Tuning a helical minibinder against a bacterial CoA-binding protein

A phenylalanine on a surface helix, neighboured by a leucine and several basic side chains, marked the site addressed on this target, a bacterial CoA-binding protein.

Target sequence: MVDSPLPGWKNPDSAAIEAILRDTKVVAVVGLSADPDRPSFRVASFLLQQGFDIIPINPGQKEILGRTCYPDLPSVGRPIDLVDIFRKGEATPPIVSEALALGVKYIWLQEGVVSEESYALAAKAGRPIVMDRCLLKEYSRLGR

Starting binder, 66 residues: LKKLSEMSEEELDKFFDEFFKELGKAYKEVKKKMKENGDDEESTREALEELMKEYFNDFFKKHFNQ

The binder laid two helices across target Phe46 and Leu136, while its acidic side chains paired with target Arg42, Lys137 and Arg141. All structures and binding outcomes described here were computed, and none was measured. Each round made one substitution in the current lead, the best design up to that point.

Round 1. S43E replaced a serine in the binder's second helix that had no steady contact with the target. The substitution was predicted to be neutral and was not kept. The glutamate also stayed clear of the target, which probably explained why the added charge mattered little.

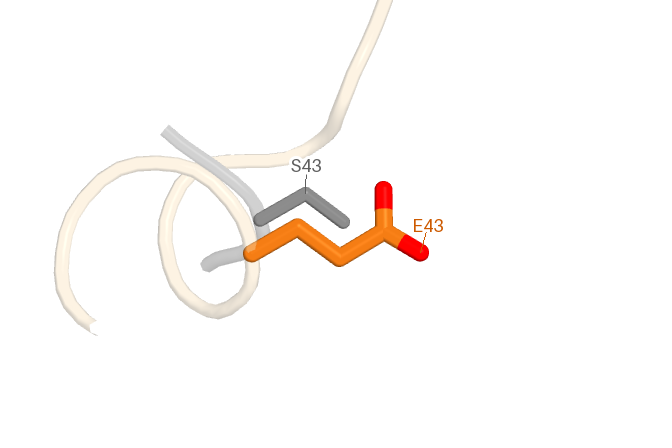
S43E, with the old side chain gray and the new one orange; target residues, blue in close-ups, are too distant to appear here. These views use one predicted model apiece and draw its polar contacts as dashes; a bond that most other predictions lack is treated as absent in the text.

Round 2. F20K put lysine in the first helix, where binder Phe20 had rested against target Arg42 and Leu136. The variant ranked far worse and was discarded. It could not be placed on the target with confidence. A positive charge was presumably ill suited to a position between a hydrophobic leucine and an arginine of like charge.

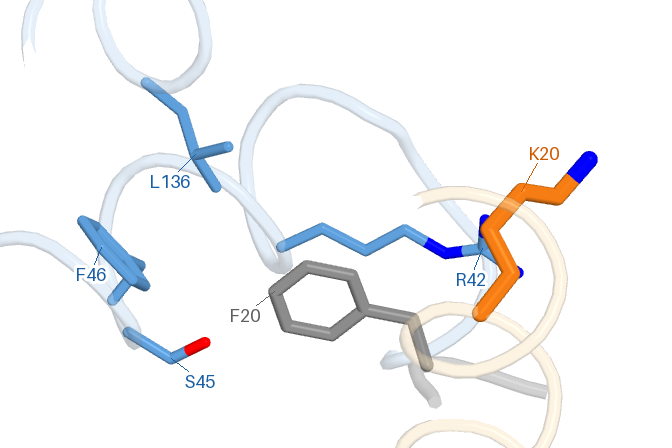
F20K, overlaid on the earlier design's pose, with target Arg42, Ser45, Phe46 and Leu136.

Round 3. F60L exchanged a second-helix ring that lay against target Gln50 for a smaller aliphatic group. Predicted affinity was about the same, and Phe60 stayed. The leucine only grazed Gln50, suggesting that close packing there contributed little.

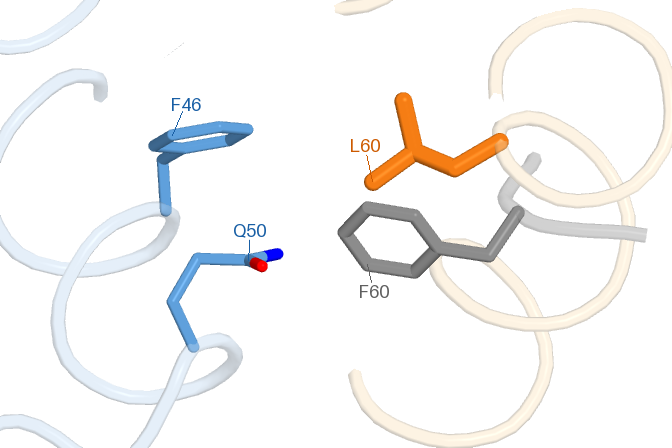
F60L beside target Phe46 and Gln50.

Round 4. K28M removed the charge of a first-helix lysine that touched target Pro36 and formed a salt bridge with target Asp37. The variant ranked level with the current lead and did not replace it. Methionine kept the Pro36 contact without the salt bridge. Exposed ion pairs compete with water, which may have made this one dispensable.

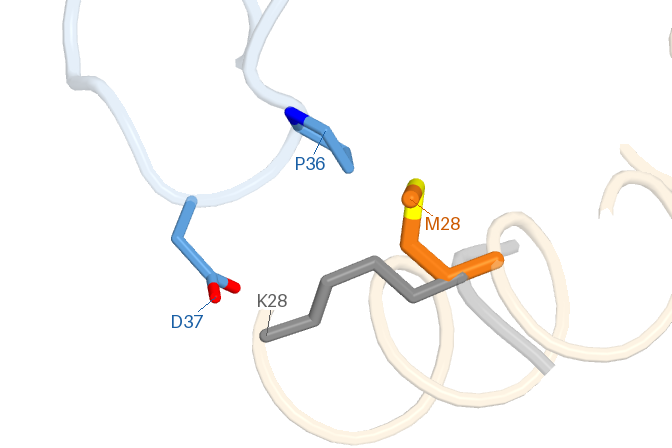
K28M with target Pro36 and Asp37.

Round 5. F56Y added a hydroxyl to a second-helix ring seated against target Ser45, Phe46 and Gln49. By the model, binding was about as likely as before, so the phenylalanine remained. Tyrosine preserved the packing and made hydrogen bonds to target Ser45 and the Phe46 backbone. These perhaps only repaid the cost of stripping water from the hydroxyl.

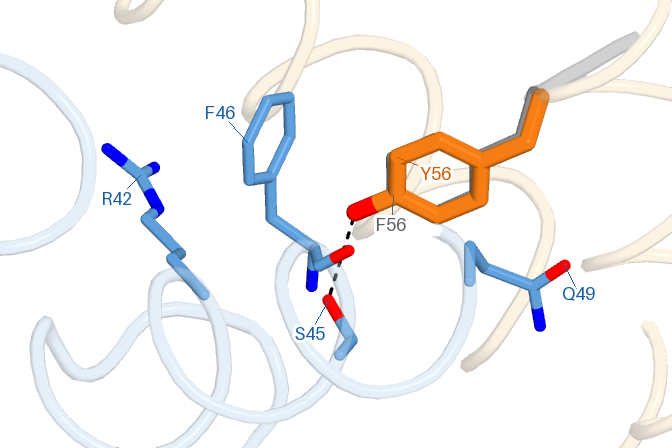
F56Y among target Arg42, Ser45, Phe46 and Gln49.

Round 6. R45S shortened a second-helix arginine that had paired with target Glu63. This was predicted to be neutral and was not carried forward. The serine scarcely reached target Glu63 and Gly66, while binder Phe64 gained contact with target Tyr139. The salt bridge was apparently worth little, or its loss was offset.

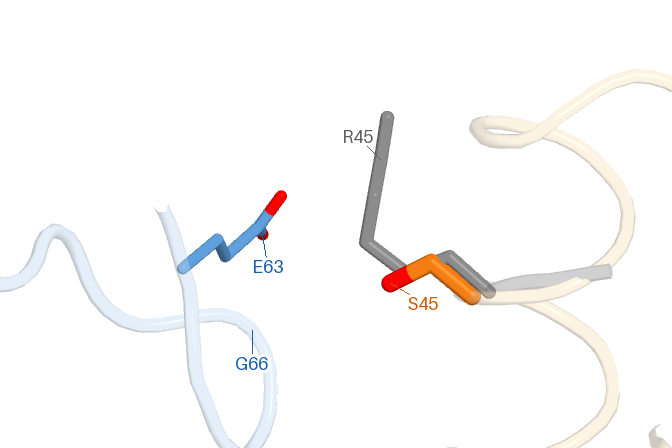
R45S near target Glu63 and Gly66.

Round 7. F19H altered a first-helix phenylalanine with no persistent target contact. The model made the variant far less likely to bind, and it was dropped. Histidine did not engage the target either, and small contact gains elsewhere did not explain the result. Binder Phe19 may have supported the binder's own hydrophobic core, a role that a polar ring would fill poorly.

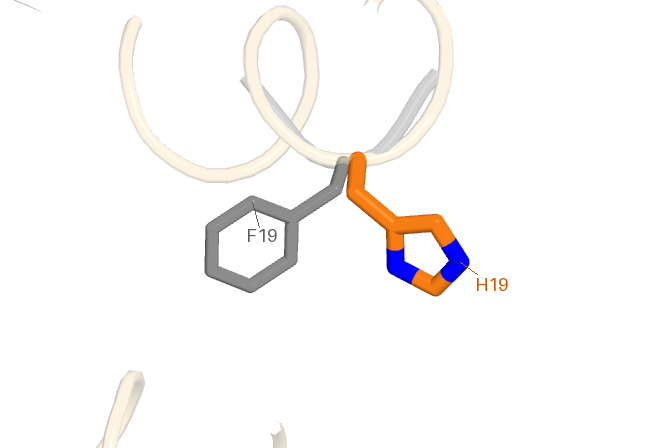
F19H, with no target residue near enough to draw.

Round 8. G24W placed tryptophan at a first-helix glycine that just brushed target Pro36 and Asp37. The substitution was predicted to be strongly deleterious and was rejected. The indole lay against target Pro36 and Phe41, but binder Tyr27 lost both of those partners, and binder Lys28 lost its salt bridge. Glycine probably left room for the helix to approach this target loop.

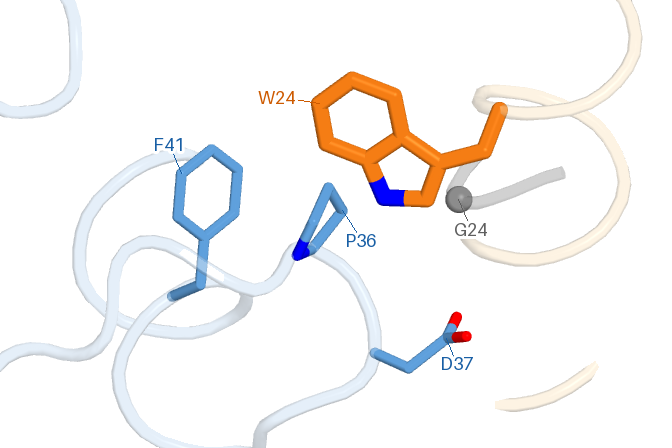
G24W with target Pro36, Asp37 and Phe41.

Round 9. S5E changed a serine in the binder's N-terminal loop that touched target Arg141 and shared a backbone hydrogen bond with target Ser140. The ranking hardly moved, and the current lead stood. Glutamate lost that bond but contacted target Arg141 and Gly143, while the backbone of binder Met7 bonded to Arg141. These gains, with an acid beside a basic patch, may have compensated.

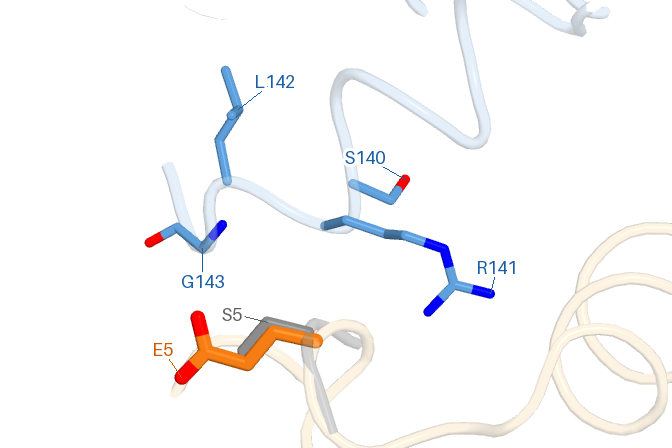
S5E alongside target Ser140, Arg141, Leu142 and Gly143.

Round 10. G24N introduced a modest polar side chain where binder Gly24 skimmed target Pro36 and Asp37. It was expected to reduce affinity greatly and was not retained. Asparagine met Pro36 and hydrogen-bonded to Asp37, while binder Met52 lost contact with target Phe41. Since two very different side chains had fared badly here, lack of space seemed the likeliest cause.

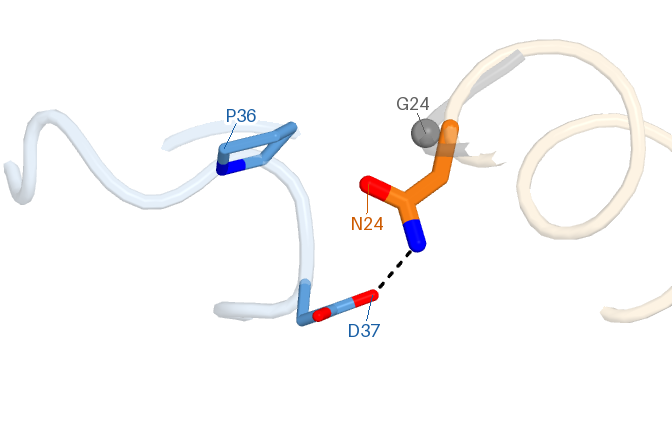
G24N facing target Pro36 and Asp37.

Round 11. M52T replaced the second-helix methionine that leaned on target Phe41. The variant ranked worse and was set aside. Threonine made only glancing contact with target Gln49, although binder Glu49 gained a hydrogen bond to the backbone of target Gly66. A short, polar, beta-branched residue may have weakened the helix or its local packing.

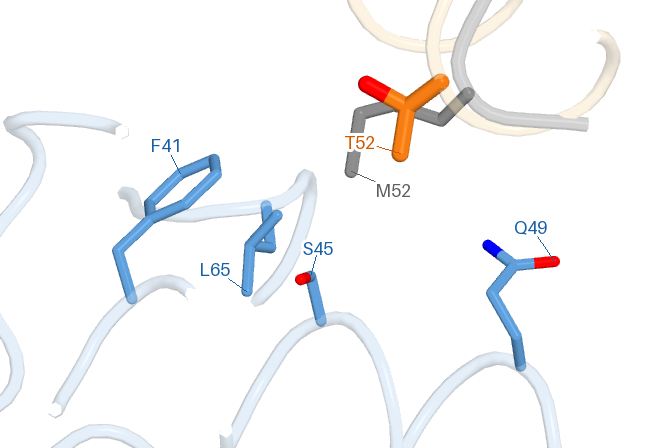
M52T with target Phe41, Ser45, Gln49 and Leu65.

Round 12. F16M substituted a flexible chain for the first-helix ring that contacted target Phe46, Leu136 and Ser140. Little change in affinity was expected, and Phe16 was retained. Methionine still reached Phe46 and Leu136, and binder Phe64 picked up target Tyr139. Hydrophobic character appeared to matter more here than aromaticity.

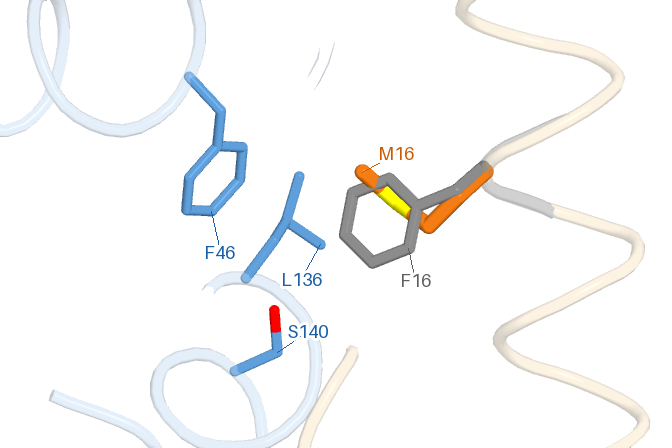
F16M against target Phe46, Leu136 and Ser140.

Round 13. F15V reduced the size of a first-helix residue that lacked any steady target contact. The substitution was predicted to be beneficial, and the variant became the current lead. Valine likewise stayed off the target, but binder Phe16 gained contact with target Lys137, and binder Arg45 with target Gly66. The effect was presumably indirect, perhaps through a change in how the helices settled together.

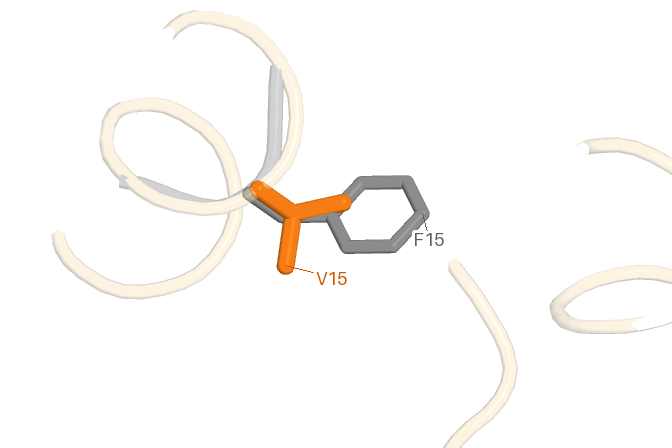
F15V, with no target residue within drawing distance.

Round 14. F64M, made with Val15 in place, changed a C-terminal loop residue that rested on target Gln50 and Arg144. This variant ranked better and took over as the current lead. Methionine kept both partners and also reached target Phe46, as did binder Phe59. Target Ser140 now met binder Leu12 instead of Phe16. The flexible chain plausibly allowed closer packing around the target's ring.

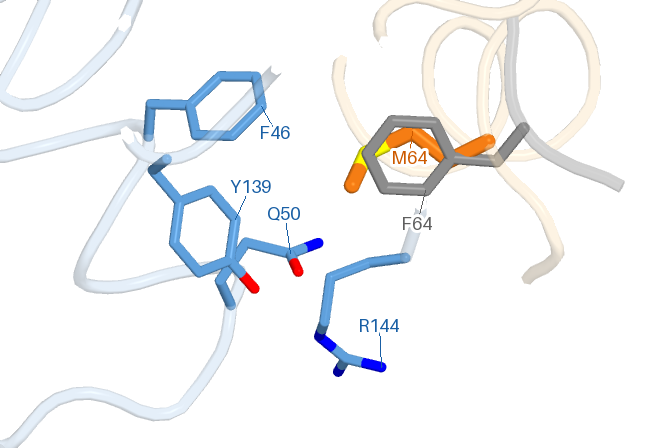
F64M among target Phe46, Gln50, Tyr139 and Arg144.

Round 15. F16L placed leucine where the binder's ring now touched target Phe46, Leu136 and Lys137. The prediction was neutral, leaving the current lead unchanged. Leucine held only Leu136, and target Phe46 also lost binder Phe59 while gaining binder Leu4. A smaller hydrophobic residue seemed adequate, possibly because its neighbours adjusted.

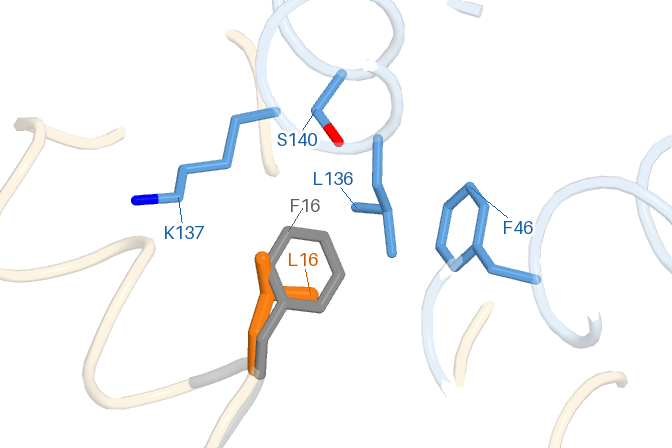
F16L with target Phe46, Leu136, Lys137 and Ser140.

Round 16. L12M lengthened a first-helix side chain lying against target Lys137 and Ser140. The variant ranked about the same and was not adopted. Methionine kept both contacts, as suited a conservative exchange. Binder Ser5 lost its backbone bond to Ser140 but gained contact with target Arg141, again suggesting that this bond was replaceable.

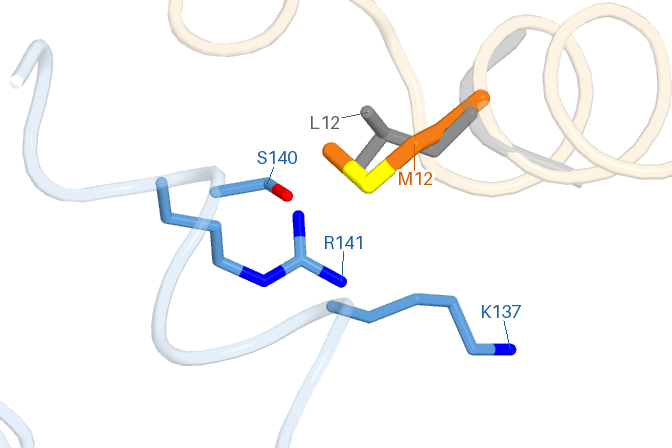
L12M beside target Lys137, Ser140 and Arg141.

Round 17. F16W enlarged the binder ring that sat against target Phe46, Leu136 and Lys137. By the model, the variant was less likely to bind, and it was abandoned. Tryptophan retained Phe46 and Leu136 and hydrogen-bonded to target Ser140. However, binder Ser5 and Leu12 lost their contacts with Ser140, binder Phe20 lost Phe46, and binder Asp13 approached the like charge of target Glu111. Given that methionine and leucine were tolerated, excess bulk was the probable fault.

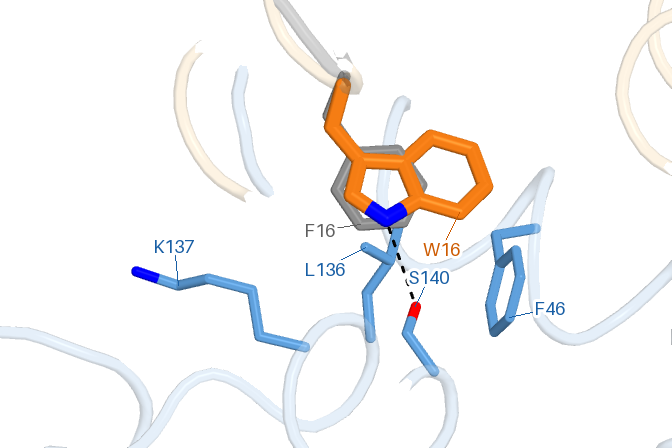
F16W amid target Phe46, Leu136, Lys137 and Ser140.

Round 18. M52L exchanged the binder methionine touching target Phe41 for leucine. Affinity was expected to stay much the same, and the current lead was kept. Leucine lost Phe41 and only skirted target Gln49 and Leu65. Threonine had lost that contact too, so leucine's greater hydrophobicity or helix preference more plausibly explained the difference between them.

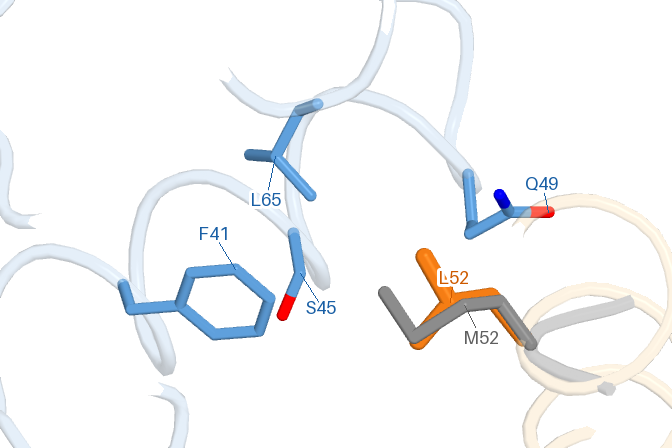
M52L near target Phe41, Ser45, Gln49 and Leu65.

Round 19. S5L put a hydrophobic side chain at the binder loop position whose backbone bonded to target Ser140. It was predicted to be highly deleterious and was discarded. Leucine lay against target Arg141, and the bond disappeared. Binder Leu12, Phe16 and Phe20 lost target Ser140, Lys137 and Phe46, respectively, though Leu12 gained Arg141 and Phe16 gained Ser140. Because glutamate had shed the same bond harmlessly, a nonpolar residue disturbing the nearby packing was the more likely cause.

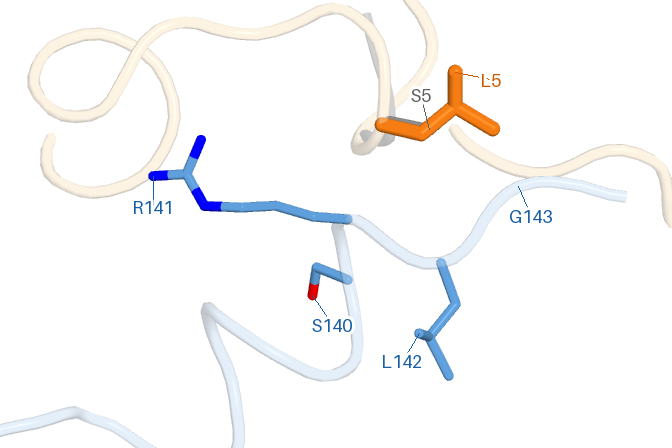
S5L next to target Ser140, Arg141, Leu142 and Gly143.

The best design overall carried F15V/F64M. It ranked far better than the starting binder, and its interface was predicted with confidence.

Final sequence: LKKLSEMSEEELDKVFDEFFKELGKAYKEVKKKMKENGDDEESTREALEELMKEYFNDFFKKHMNQ

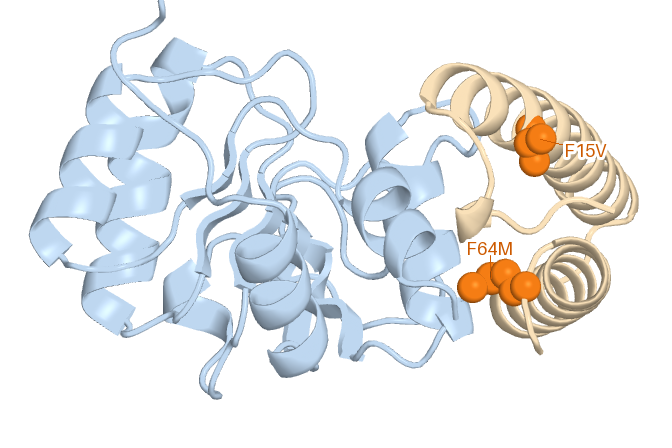
The final complex, with the target pale blue, the binder pale orange and the F15V/F64M side chains as orange spheres.

For this target, the predictions favored a hydrophobic cover over target Phe46 and Leu136, supplied by binder positions 16, 20, 56, 59, 60 and 64. Position 20 did far better with phenylalanine than with lysine. Position 16 accepted phenylalanine, methionine or leucine, whereas tryptophan appeared too large. Position 56 took phenylalanine or tyrosine, position 60 tolerated leucine, and position 64 preferred flexible methionine to phenylalanine.

Around that patch, the predictions favored glycine at binder position 24, a polar residue at 5, and a helix-forming hydrophobic residue at 52. Away from the interface, they preferred valine to phenylalanine at 15 and phenylalanine to histidine at 19. Binder Glu9, Asp13 and Asp17 complemented the target's basic rim but were never varied, while the salt bridges of binder Lys28 and Arg45 could each be spared. The changes to avoid, by the model, were positive charge in the hydrophobic patch, added bulk against the target's Pro36 loop, and new hydrogen bonds gained at the expense of the surrounding fit.